The target is a putative acyl carrier protein from Pseudomonas.

Target sequence: MNASVAQTCIESKVIALLSGYFPTSQGKIGRCSRLVEDLNVDSVDVVEIIIMLDEAFNVDLPPYQVEAWNSVSDIIHSVAAARGA

Starting nanobody, numbered sequentially along the chain: QVQLVESGGGLVQVGGSLRLSCVVSGSVSDSYSIGWYRQAPGKRREMVADILRRGRLLYAGSVKGRFTISRDNAKKTSYLQMNNVKPEDTGVYYCRLFDKRRYWGQGTQVTVSS

Modelled complex:
Amino acid sequence: MNASVAQTCIESKVIALLSGYFPTSQGKIGRCSRLVEDLNVDSVDVVEIIIMLDEAFNVDLPPYQVEAWNSVSDIIHSVAAARGA
Amino acid sequence: QVQLVESGGGLVQVGGSLRLSCVVSGSVSDSYSIGWYRQAPGKRREMVADILRRGRLLYAGSVKGRFTISRDNAKKTSYLQMNNVKPEDTGVYYCRLFDKRRYWGQGTQVTVSS
Repeated sequence: MNASVAQTCIESKVIALLSGYFPTSQGKIGRCSRLVEDLNVDSVDVVEIIIMLDEAFNVDLPPYQVEAWNSVSDIIHSVAAARGA
Repeated sequence: QVQLVESGGGLVQVGGSLRLSCVVSGSVSDSYSIGWYRQAPGKRREMVADILRRGRLLYAGSVKGRFTISRDNAKKTSYLQMNNVKPEDTGVYYCRLFDKRRYWGQGTQVTVSS
């Protein structure tokens, strides 16, 4: 699987997971959605997201990288990097 | 149906120790995450410690070095060893399990007195 196709699959799956996690209060989630400002993410949500990503992608995301997350795009990038991109 | 039963909460003196237990019953896969969260009065619930499905340990910065999370897979039990407790550790401690979806326990009160 080439890197471009793998990253597109990662983006779609991450957005689907987050949309399922935030279904009723957040509207449409996209890669530019901001975690705090748009999705009202807190520390419990961050841990839940890490767990969902671990189960979905079999990745161990480092805490320092997670602490730098501001948007959905950052999550997608972290997953892609952990899978060896 | 998955059920989580916490025990071991109570009153503990500052600097003391307490061990919490969370027993998992019901049908779970061979690969689940389990952890401890807490909520102090007037504050949001926060992660204390978690064991991810592949065994990676997560700790909140405020408890690192003082608390230890562990699990016994044969007994389907998670433990939180709380050492050198501080007043800010006071709160309701919840067990949480993730196996395709989230499960929460009812919570156990920990009160740190001076």

All structures and binding effects described here are computed predictions, and none is an experimental measurement.

What happens when the starting binder receives S33E in CDR1 and R54W in CDR2?

Prediction: The pair is predicted to be strongly beneficial. The starting design has no reliable binding geometry, whereas this variant settles into one. Binder Trp54 lies against target Asp54 and Asp60, and hydrogen-bonds to target Asp54 and the backbone of Val59. Binder Glu33 only grazes target Val47 and Ile51. Tryptophan offers both a broad ring and a hydrogen-bond donor, which plausibly suits this polar patch, although neither edit is tested alone. The variant becomes the incumbent, the best design so far and the base for further edits.

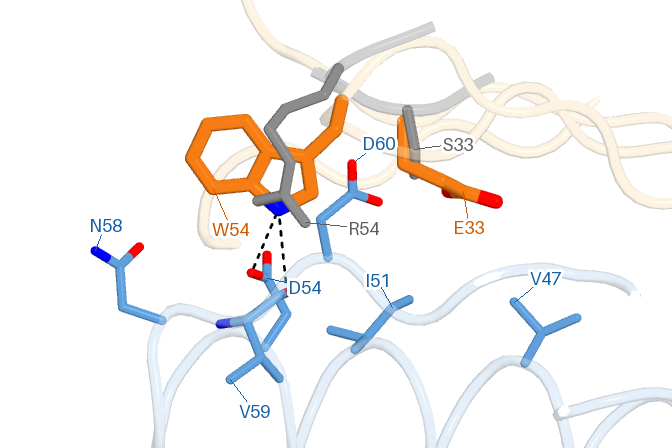
R54W and S33E near target Ile51, Asp54, Val59 and Asp60, with old side chains in gray, new ones in orange and target residues in blue. Throughout, dashed lines are the polar contacts of just the one model drawn; a bond that most other predictions lack is treated as absent in the text.

How does the incumbent respond to R56D in CDR2?

Prediction: This edit is predicted to be strongly deleterious. Binder Arg56 forms a salt bridge with target Asp60 and rests against Pro62 and Pro63. Aspartate is shorter and reverses the charge, which may be too costly in this background. The variant cannot be placed reliably on the target.

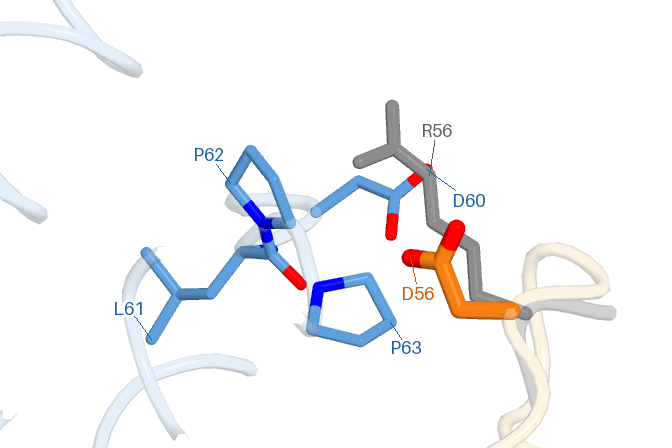
R56D beside target Asp60, Pro62 and Pro63.

What follows from L57Y in CDR2 together with R96M in CDR3?

Prediction: A strongly deleterious effect is expected. In the incumbent, Leu57 just brushes target Pro63, and Arg96 pairs with target Glu48. Methionine cannot form that salt bridge, and tyrosine adds bulk at the edge of the site. The binding mode becomes uncertain, but either edit could be responsible.

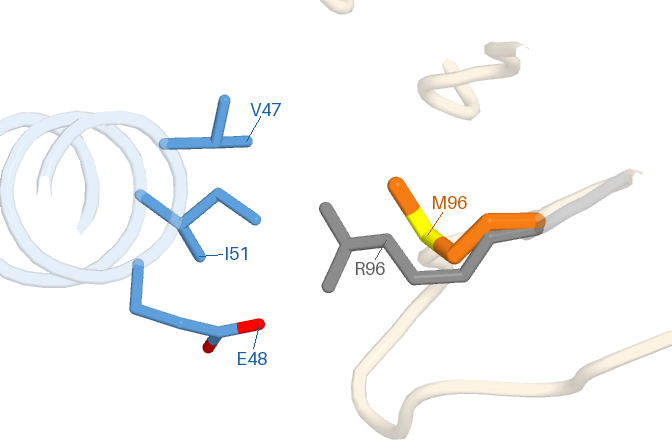
R96M near target Val47, Glu48 and Ile51.

How do R56I in CDR2 and F98L in CDR3 fare?

Prediction: Together they are predicted to be strongly deleterious. Isoleucine gives up the binder's salt bridge to target Asp60. Leucine replaces the ring of binder Phe98, which lies against target Ile51 and Glu55, with a smaller surface. Either change might explain why no dependable complex emerges.

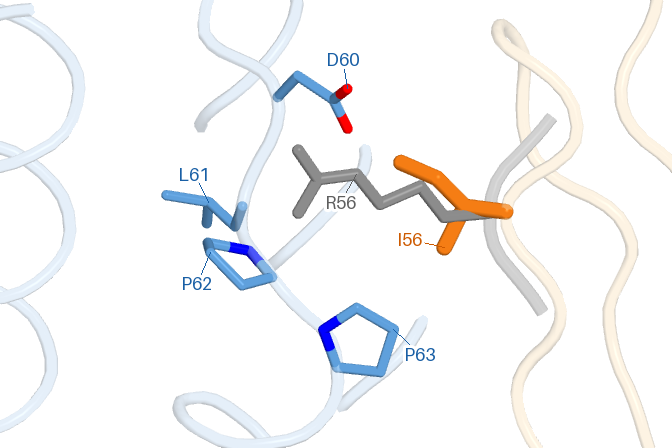
R56I beside target Asp60, Pro62 and Pro63.

What is the effect of L52I and W54F in CDR2, with F98Y in CDR3?

Prediction: The combination is predicted to be strongly deleterious. Binder Leu52 sits against target Ile50, and isoleucine branches closer to the backbone. Phenylalanine at binder position 54 stays aromatic but has no side-chain hydrogen-bond donor, while Tyr98 adds a hydroxyl to the ring that faces target Ile51 and Glu55. The placement is no longer trustworthy, and this variant cannot separate the edits.

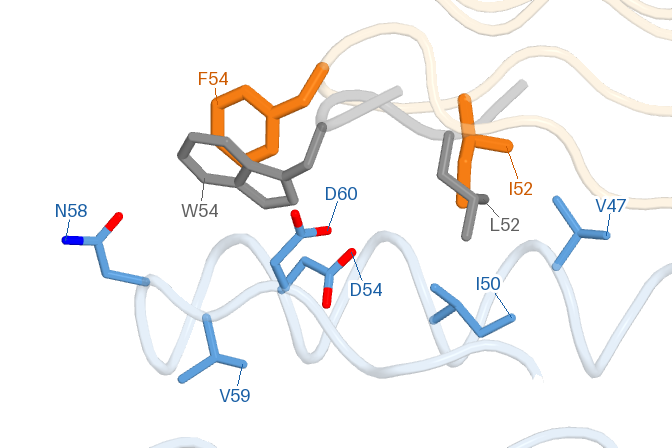
W54F and L52I near target Ile50, Asp54, Val59 and Asp60.

What about E33D in CDR1, with L52I and W54I in CDR2?

Prediction: This set is expected to be strongly deleterious. Aspartate shortens binder Glu33, which only just reaches target Val47 and Ile51. Ile52 alters the shape offered to target Ile50, and Ile54 has neither the ring nor the donor of tryptophan. Any of these could contribute to the loss of a defined complex.

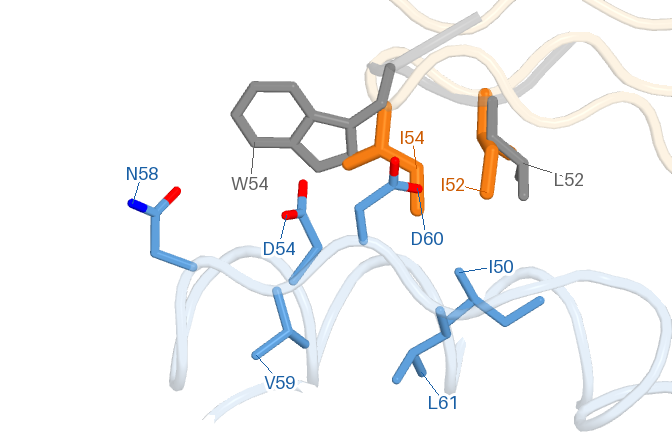
W54I and L52I near target Ile50, Asp54 and Asp60.

How does the binder do with L57D in CDR2 and F98V in CDR3?

Prediction: The predicted effect is strongly deleterious. Aspartate replaces the binder leucine that skims target Pro63, adding negative charge near an acidic surface. Valine is probably too short to cover target Ile51 and Glu55 as Phe98 does. No convincing arrangement remains, and the blame cannot be divided.

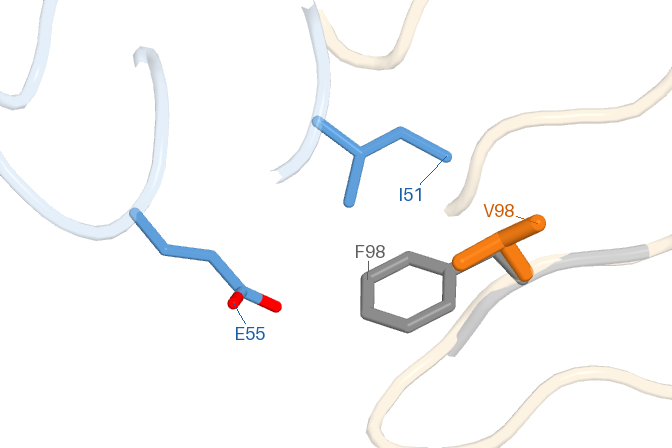
F98V facing target Ile51 and Glu55.

What comes of the neighbouring CDR2 edits L57Y and L58V?

Prediction: They are predicted to be strongly deleterious. Binder Leu58 rests on target Pro63, which Leu57 touches only lightly. Enlarging one side chain while shortening the other may spoil the fit around the proline, though the variant's position is too uncertain to show this.

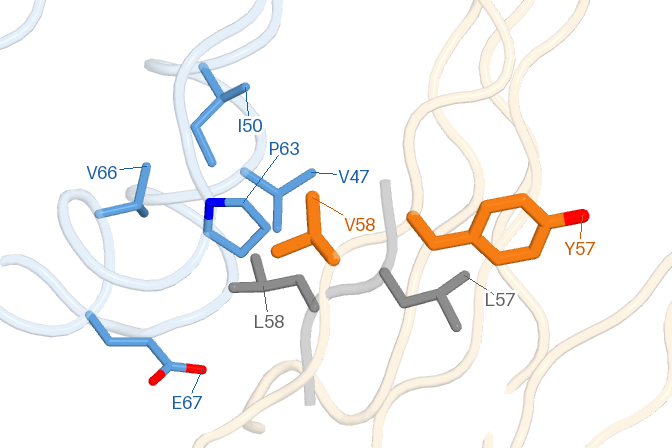
L58V and L57Y near target Ile50, Pro63 and Val66.

What do W54N and R56G in CDR2 do alongside F98K in CDR3?

Prediction: A strongly deleterious outcome is computed for the trio. The binder loses the tryptophan ring beside target Asp54, the arginine paired with target Asp60, and the phenyl ring over target Ile51. Lysine could in principle pair with target Glu55, but no credible complex forms to support that idea.

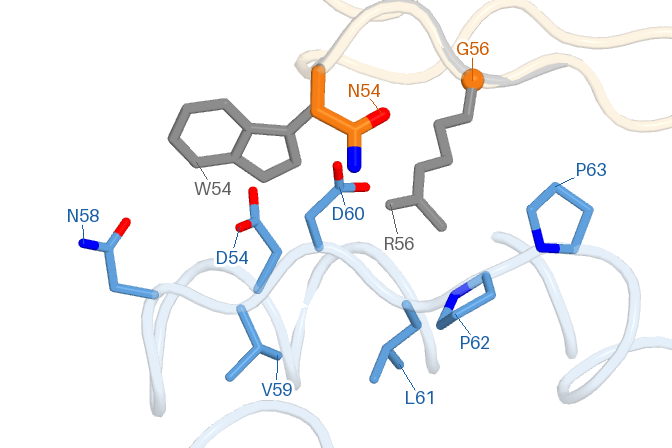
R56G and W54N near target Asp54, Asp60 and Pro63.

What does W54N in CDR2 do by itself?

Prediction: Alone, it is predicted to be strongly deleterious. Asparagine can donate hydrogen bonds, but it lacks the reach and flat surface that binder Trp54 brings to target Asp54, Val59 and Asp60. The binding mode dissolves, suggesting that polarity is not enough here. This edit could by itself account for the previous result.

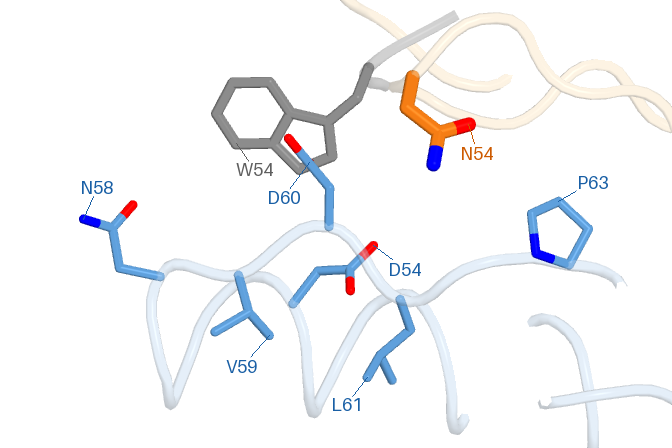
W54N near target Asp54, Asn58, Val59 and Asp60.

What does F98Y in CDR3 do by itself?

Prediction: The edit is predicted to be strongly beneficial. Binder Tyr98 keeps the ring contact that phenylalanine makes with target Ile51 and Glu55, and adds a hydrogen bond to Glu55. The hydroxyl is the only chemical difference, so that bond is the likely source of the gain. The earlier setback with L52I, W54F and F98Y therefore points to its CDR2 edits. This variant becomes the incumbent.

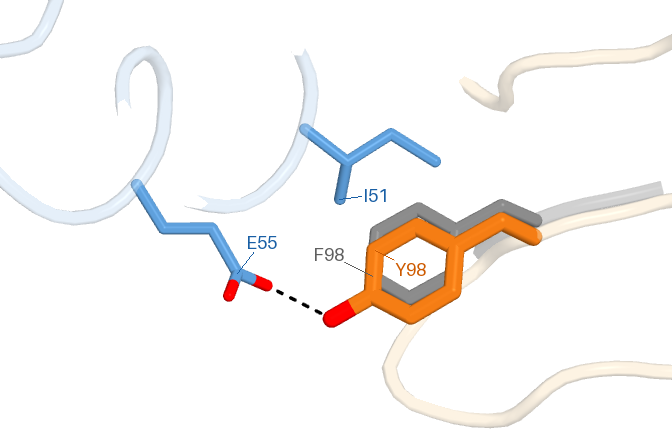
F98Y facing target Ile51 and Glu55.

With binder Tyr98 in place, what is the effect of R56D in CDR2?

Prediction: It is again predicted to be strongly deleterious. The salt bridge from binder Arg56 to target Asp60 gives way to a pairing of like charges, and the complex loses definition. Tyr98 apparently does not compensate.

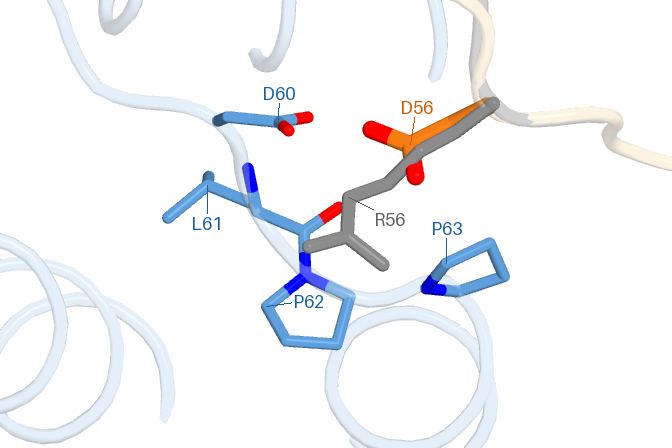
R56D near target Asp60, Leu61, Pro62 and Pro63.

What if R56D in CDR2 comes with R96G and R101K in CDR3?

Prediction: This combination is predicted to be beneficial. Binder Asp56 touches target Pro63 but sits close to the like-charged Asp60. Gly96 gives up the salt bridge to target Glu48, and binder position 101 makes no lasting contact as either arginine or lysine. Meanwhile, binder Trp54 gains packing against target Val59.

The contacts do not readily explain an improvement. Since R56D alone is deleterious on the same incumbent, one or both CDR3 edits must change its context, perhaps by letting the loops settle differently. All three edits are carried forward in the new incumbent.

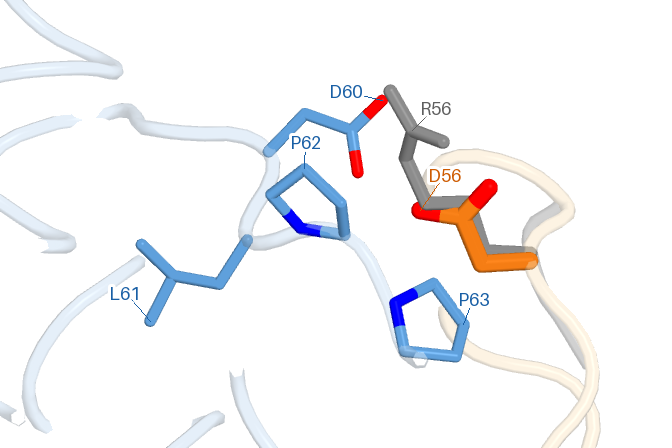
R56D alongside target Asp60, Pro62 and Pro63.

How does this incumbent respond to D56I in CDR2?

Prediction: The change is expected to be strongly deleterious. Isoleucine removes the like charge beside target Asp60 and might seem a good partner for target Pro63, yet the binder no longer finds a clear position. Charge alone therefore cannot explain this site. Isoleucine's branched shape may suit the loop poorly.

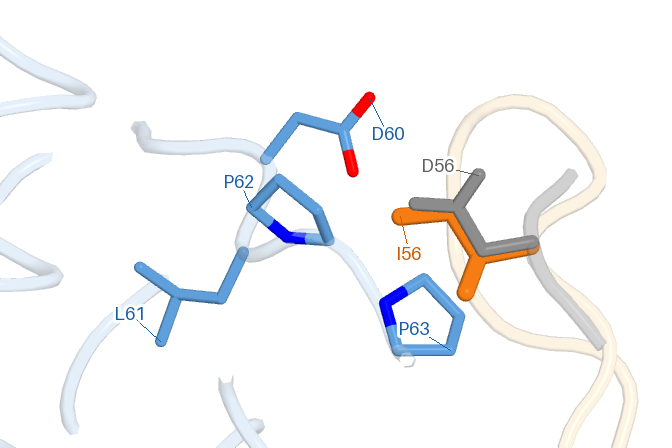
D56I near target Asp60, Pro62 and Pro63.

What results from E33Q in CDR1, D50E in CDR2 and Y98K in CDR3?

Prediction: The three together are predicted to be strongly deleterious. Binder Glu33 now lies against target Ile51, and binder Asp50 grazes target Val47. Their replacements are modest changes in charge and length, respectively. Lysine removes the ring and hydroxyl that Tyr98 presents to target Ile51 and Glu55, making it a plausible but unproven cause of the uncertain binding mode.

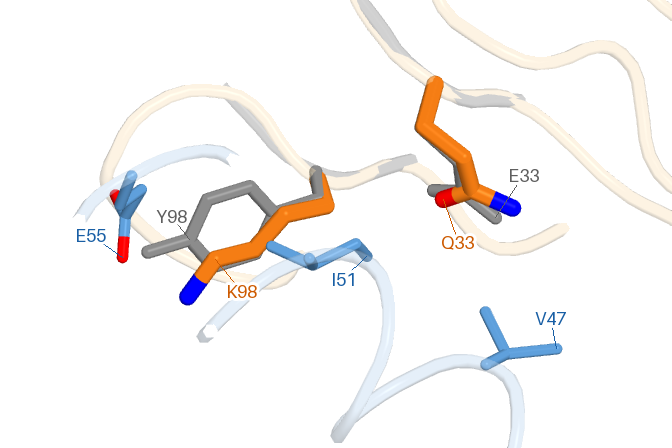
Y98K and E33Q near target Val47, Ile51 and Glu55.

What is the outcome of R102Y in CDR3?

Prediction: A strongly deleterious effect is predicted. Binder Arg102 forms a salt bridge with target Glu48, which neutral tyrosine cannot reproduce, and the variant has no well-defined placement. With binder Arg96 already gone, this charge pairing may be especially important.

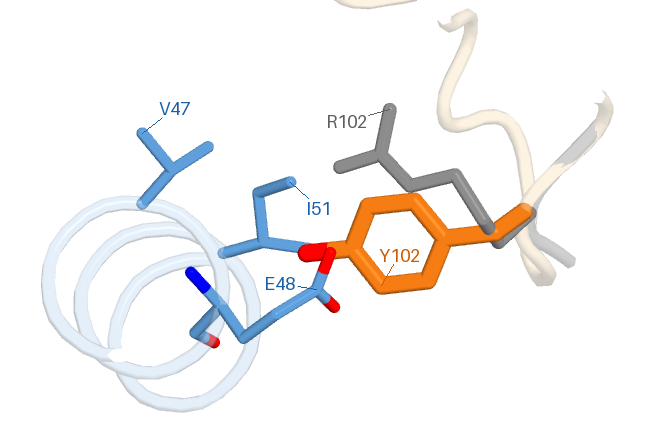
R102Y near target Val47, Glu48 and Ile51.

How do E33S in CDR1, W54N in CDR2 and Y98L in CDR3 fare?

Prediction: They are computed to be strongly deleterious. Ser33 and Leu98 shrink the binder side chains that meet target Ile51, and leucine cannot hydrogen-bond to target Glu55. Asn54 removes the ring lying along target Asp54, Asn58, Val59 and Asp60. No reliable complex remains. Because W54N is already deleterious alone, little can be inferred about the other edits.

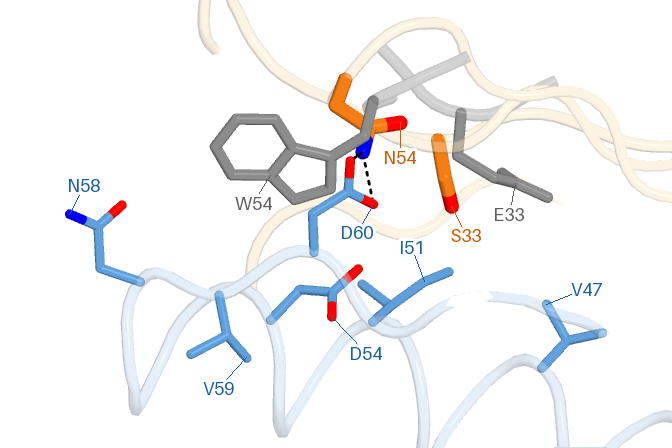
W54N and E33S near target Ile51, Asp54, Val59 and Asp60.

What happens with E33V in CDR1, plus L52V and L58F in CDR2?

Prediction: The variant is predicted to be strongly deleterious, although it keeps a defined binding mode. Binder Val33 still meets target Ile51, and Phe58 extends beyond target Pro63 to Ile50 and Val66. However, the shorter Val52 now only skims target Ile50, and binder Tyr98 loses its packing against target Glu55. The larger ring may shift the binder, or the smaller valine may loosen the fit. Either way, wider contact at one position does not ensure a better interface.

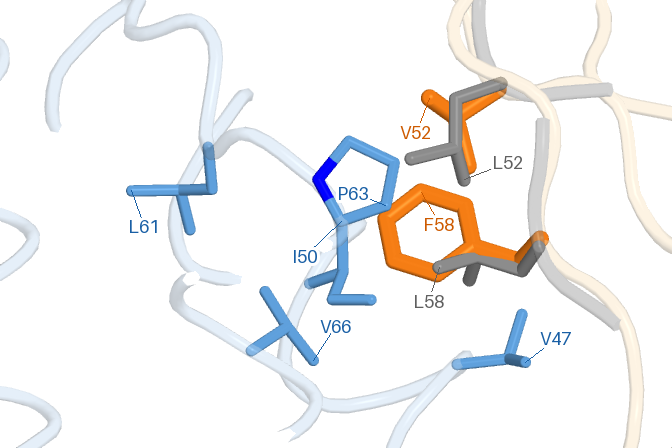
L58F and L52V near target Ile50, Pro63 and Val66.

What does L58R in CDR2 do?

Prediction: This edit is predicted to be strongly deleterious. Binder Leu58 provides a compact, nonpolar partner for target Pro63. Arginine brings a long, charged side chain toward a patch that also includes target Ile50 and Val66, where its charge is probably hard to satisfy. The binder cannot be positioned with confidence.

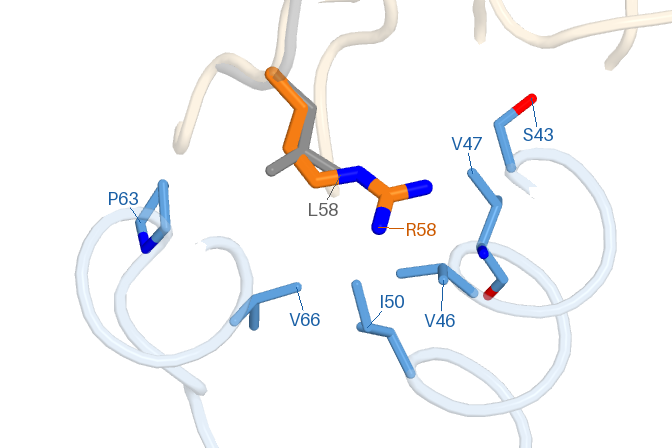
L58R near target Val47, Ile50, Pro63 and Val66.

The best design overall carries S33E, R54W, R56D, R96G, F98Y and R101K. It is predicted to be far better than the start and has a confidently modelled interface.

Final sequence: QVQLVESGGGLVQVGGSLRLSCVVSGSVSDSYEIGWYRQAPGKRREMVADILRWGDLLYAGSVKGRFTISRDNAKKTSYLQMNNVKPEDTGVYYCGLYDKKRYWGQGTQVTVSS

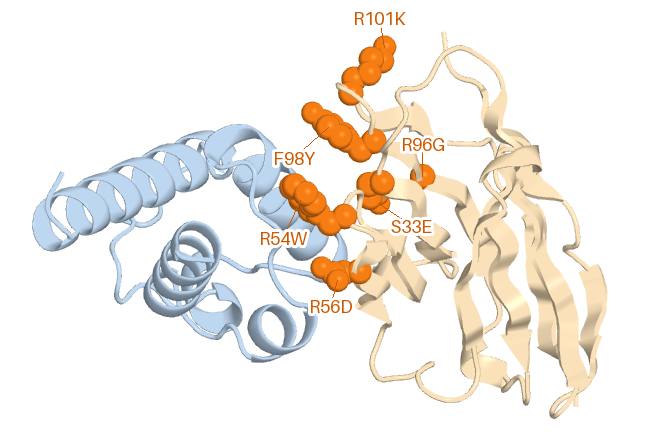
The whole final complex, with the target in pale blue, the binder in pale orange and side chains that differ from the start as orange spheres.

The predictions favor a binder that covers this target's exposed hydrophobic residues while engaging the acidic groups around them. The clearest preferences are tryptophan at binder position 54, lying along target Asp54 and Asn58 to Asp60, and tyrosine at position 98, covering target Ile51 and hydrogen-bonding to Glu55. Both combine a ring with a donor. Leucines at binder positions 52 and 58 suit target Ile50 and Pro63, and Glu33 adds contact with target Ile51.

Around this core, the predictions favor a positive side chain at binder position 102, where arginine pairs with target Glu48. The model also shows salt bridges from binder Arg53 to target Asp54, and from framework Arg44 and Lys64 to target Asp42 and Glu67, respectively. Framework Tyr37 meets target Val44, and Met47 meets target Ser43 and Val47. These supporting positions, apart from 102, are untested by edits.

The predictions argue against shrinking either key aromatic residue, putting arginine at binder position 58, or removing the charge at 102. Binder position 56 depends on context: isoleucine appears only in poorer variants, and aspartate is favored only in the company of Gly96 and Lys101, so those three residues are best kept together.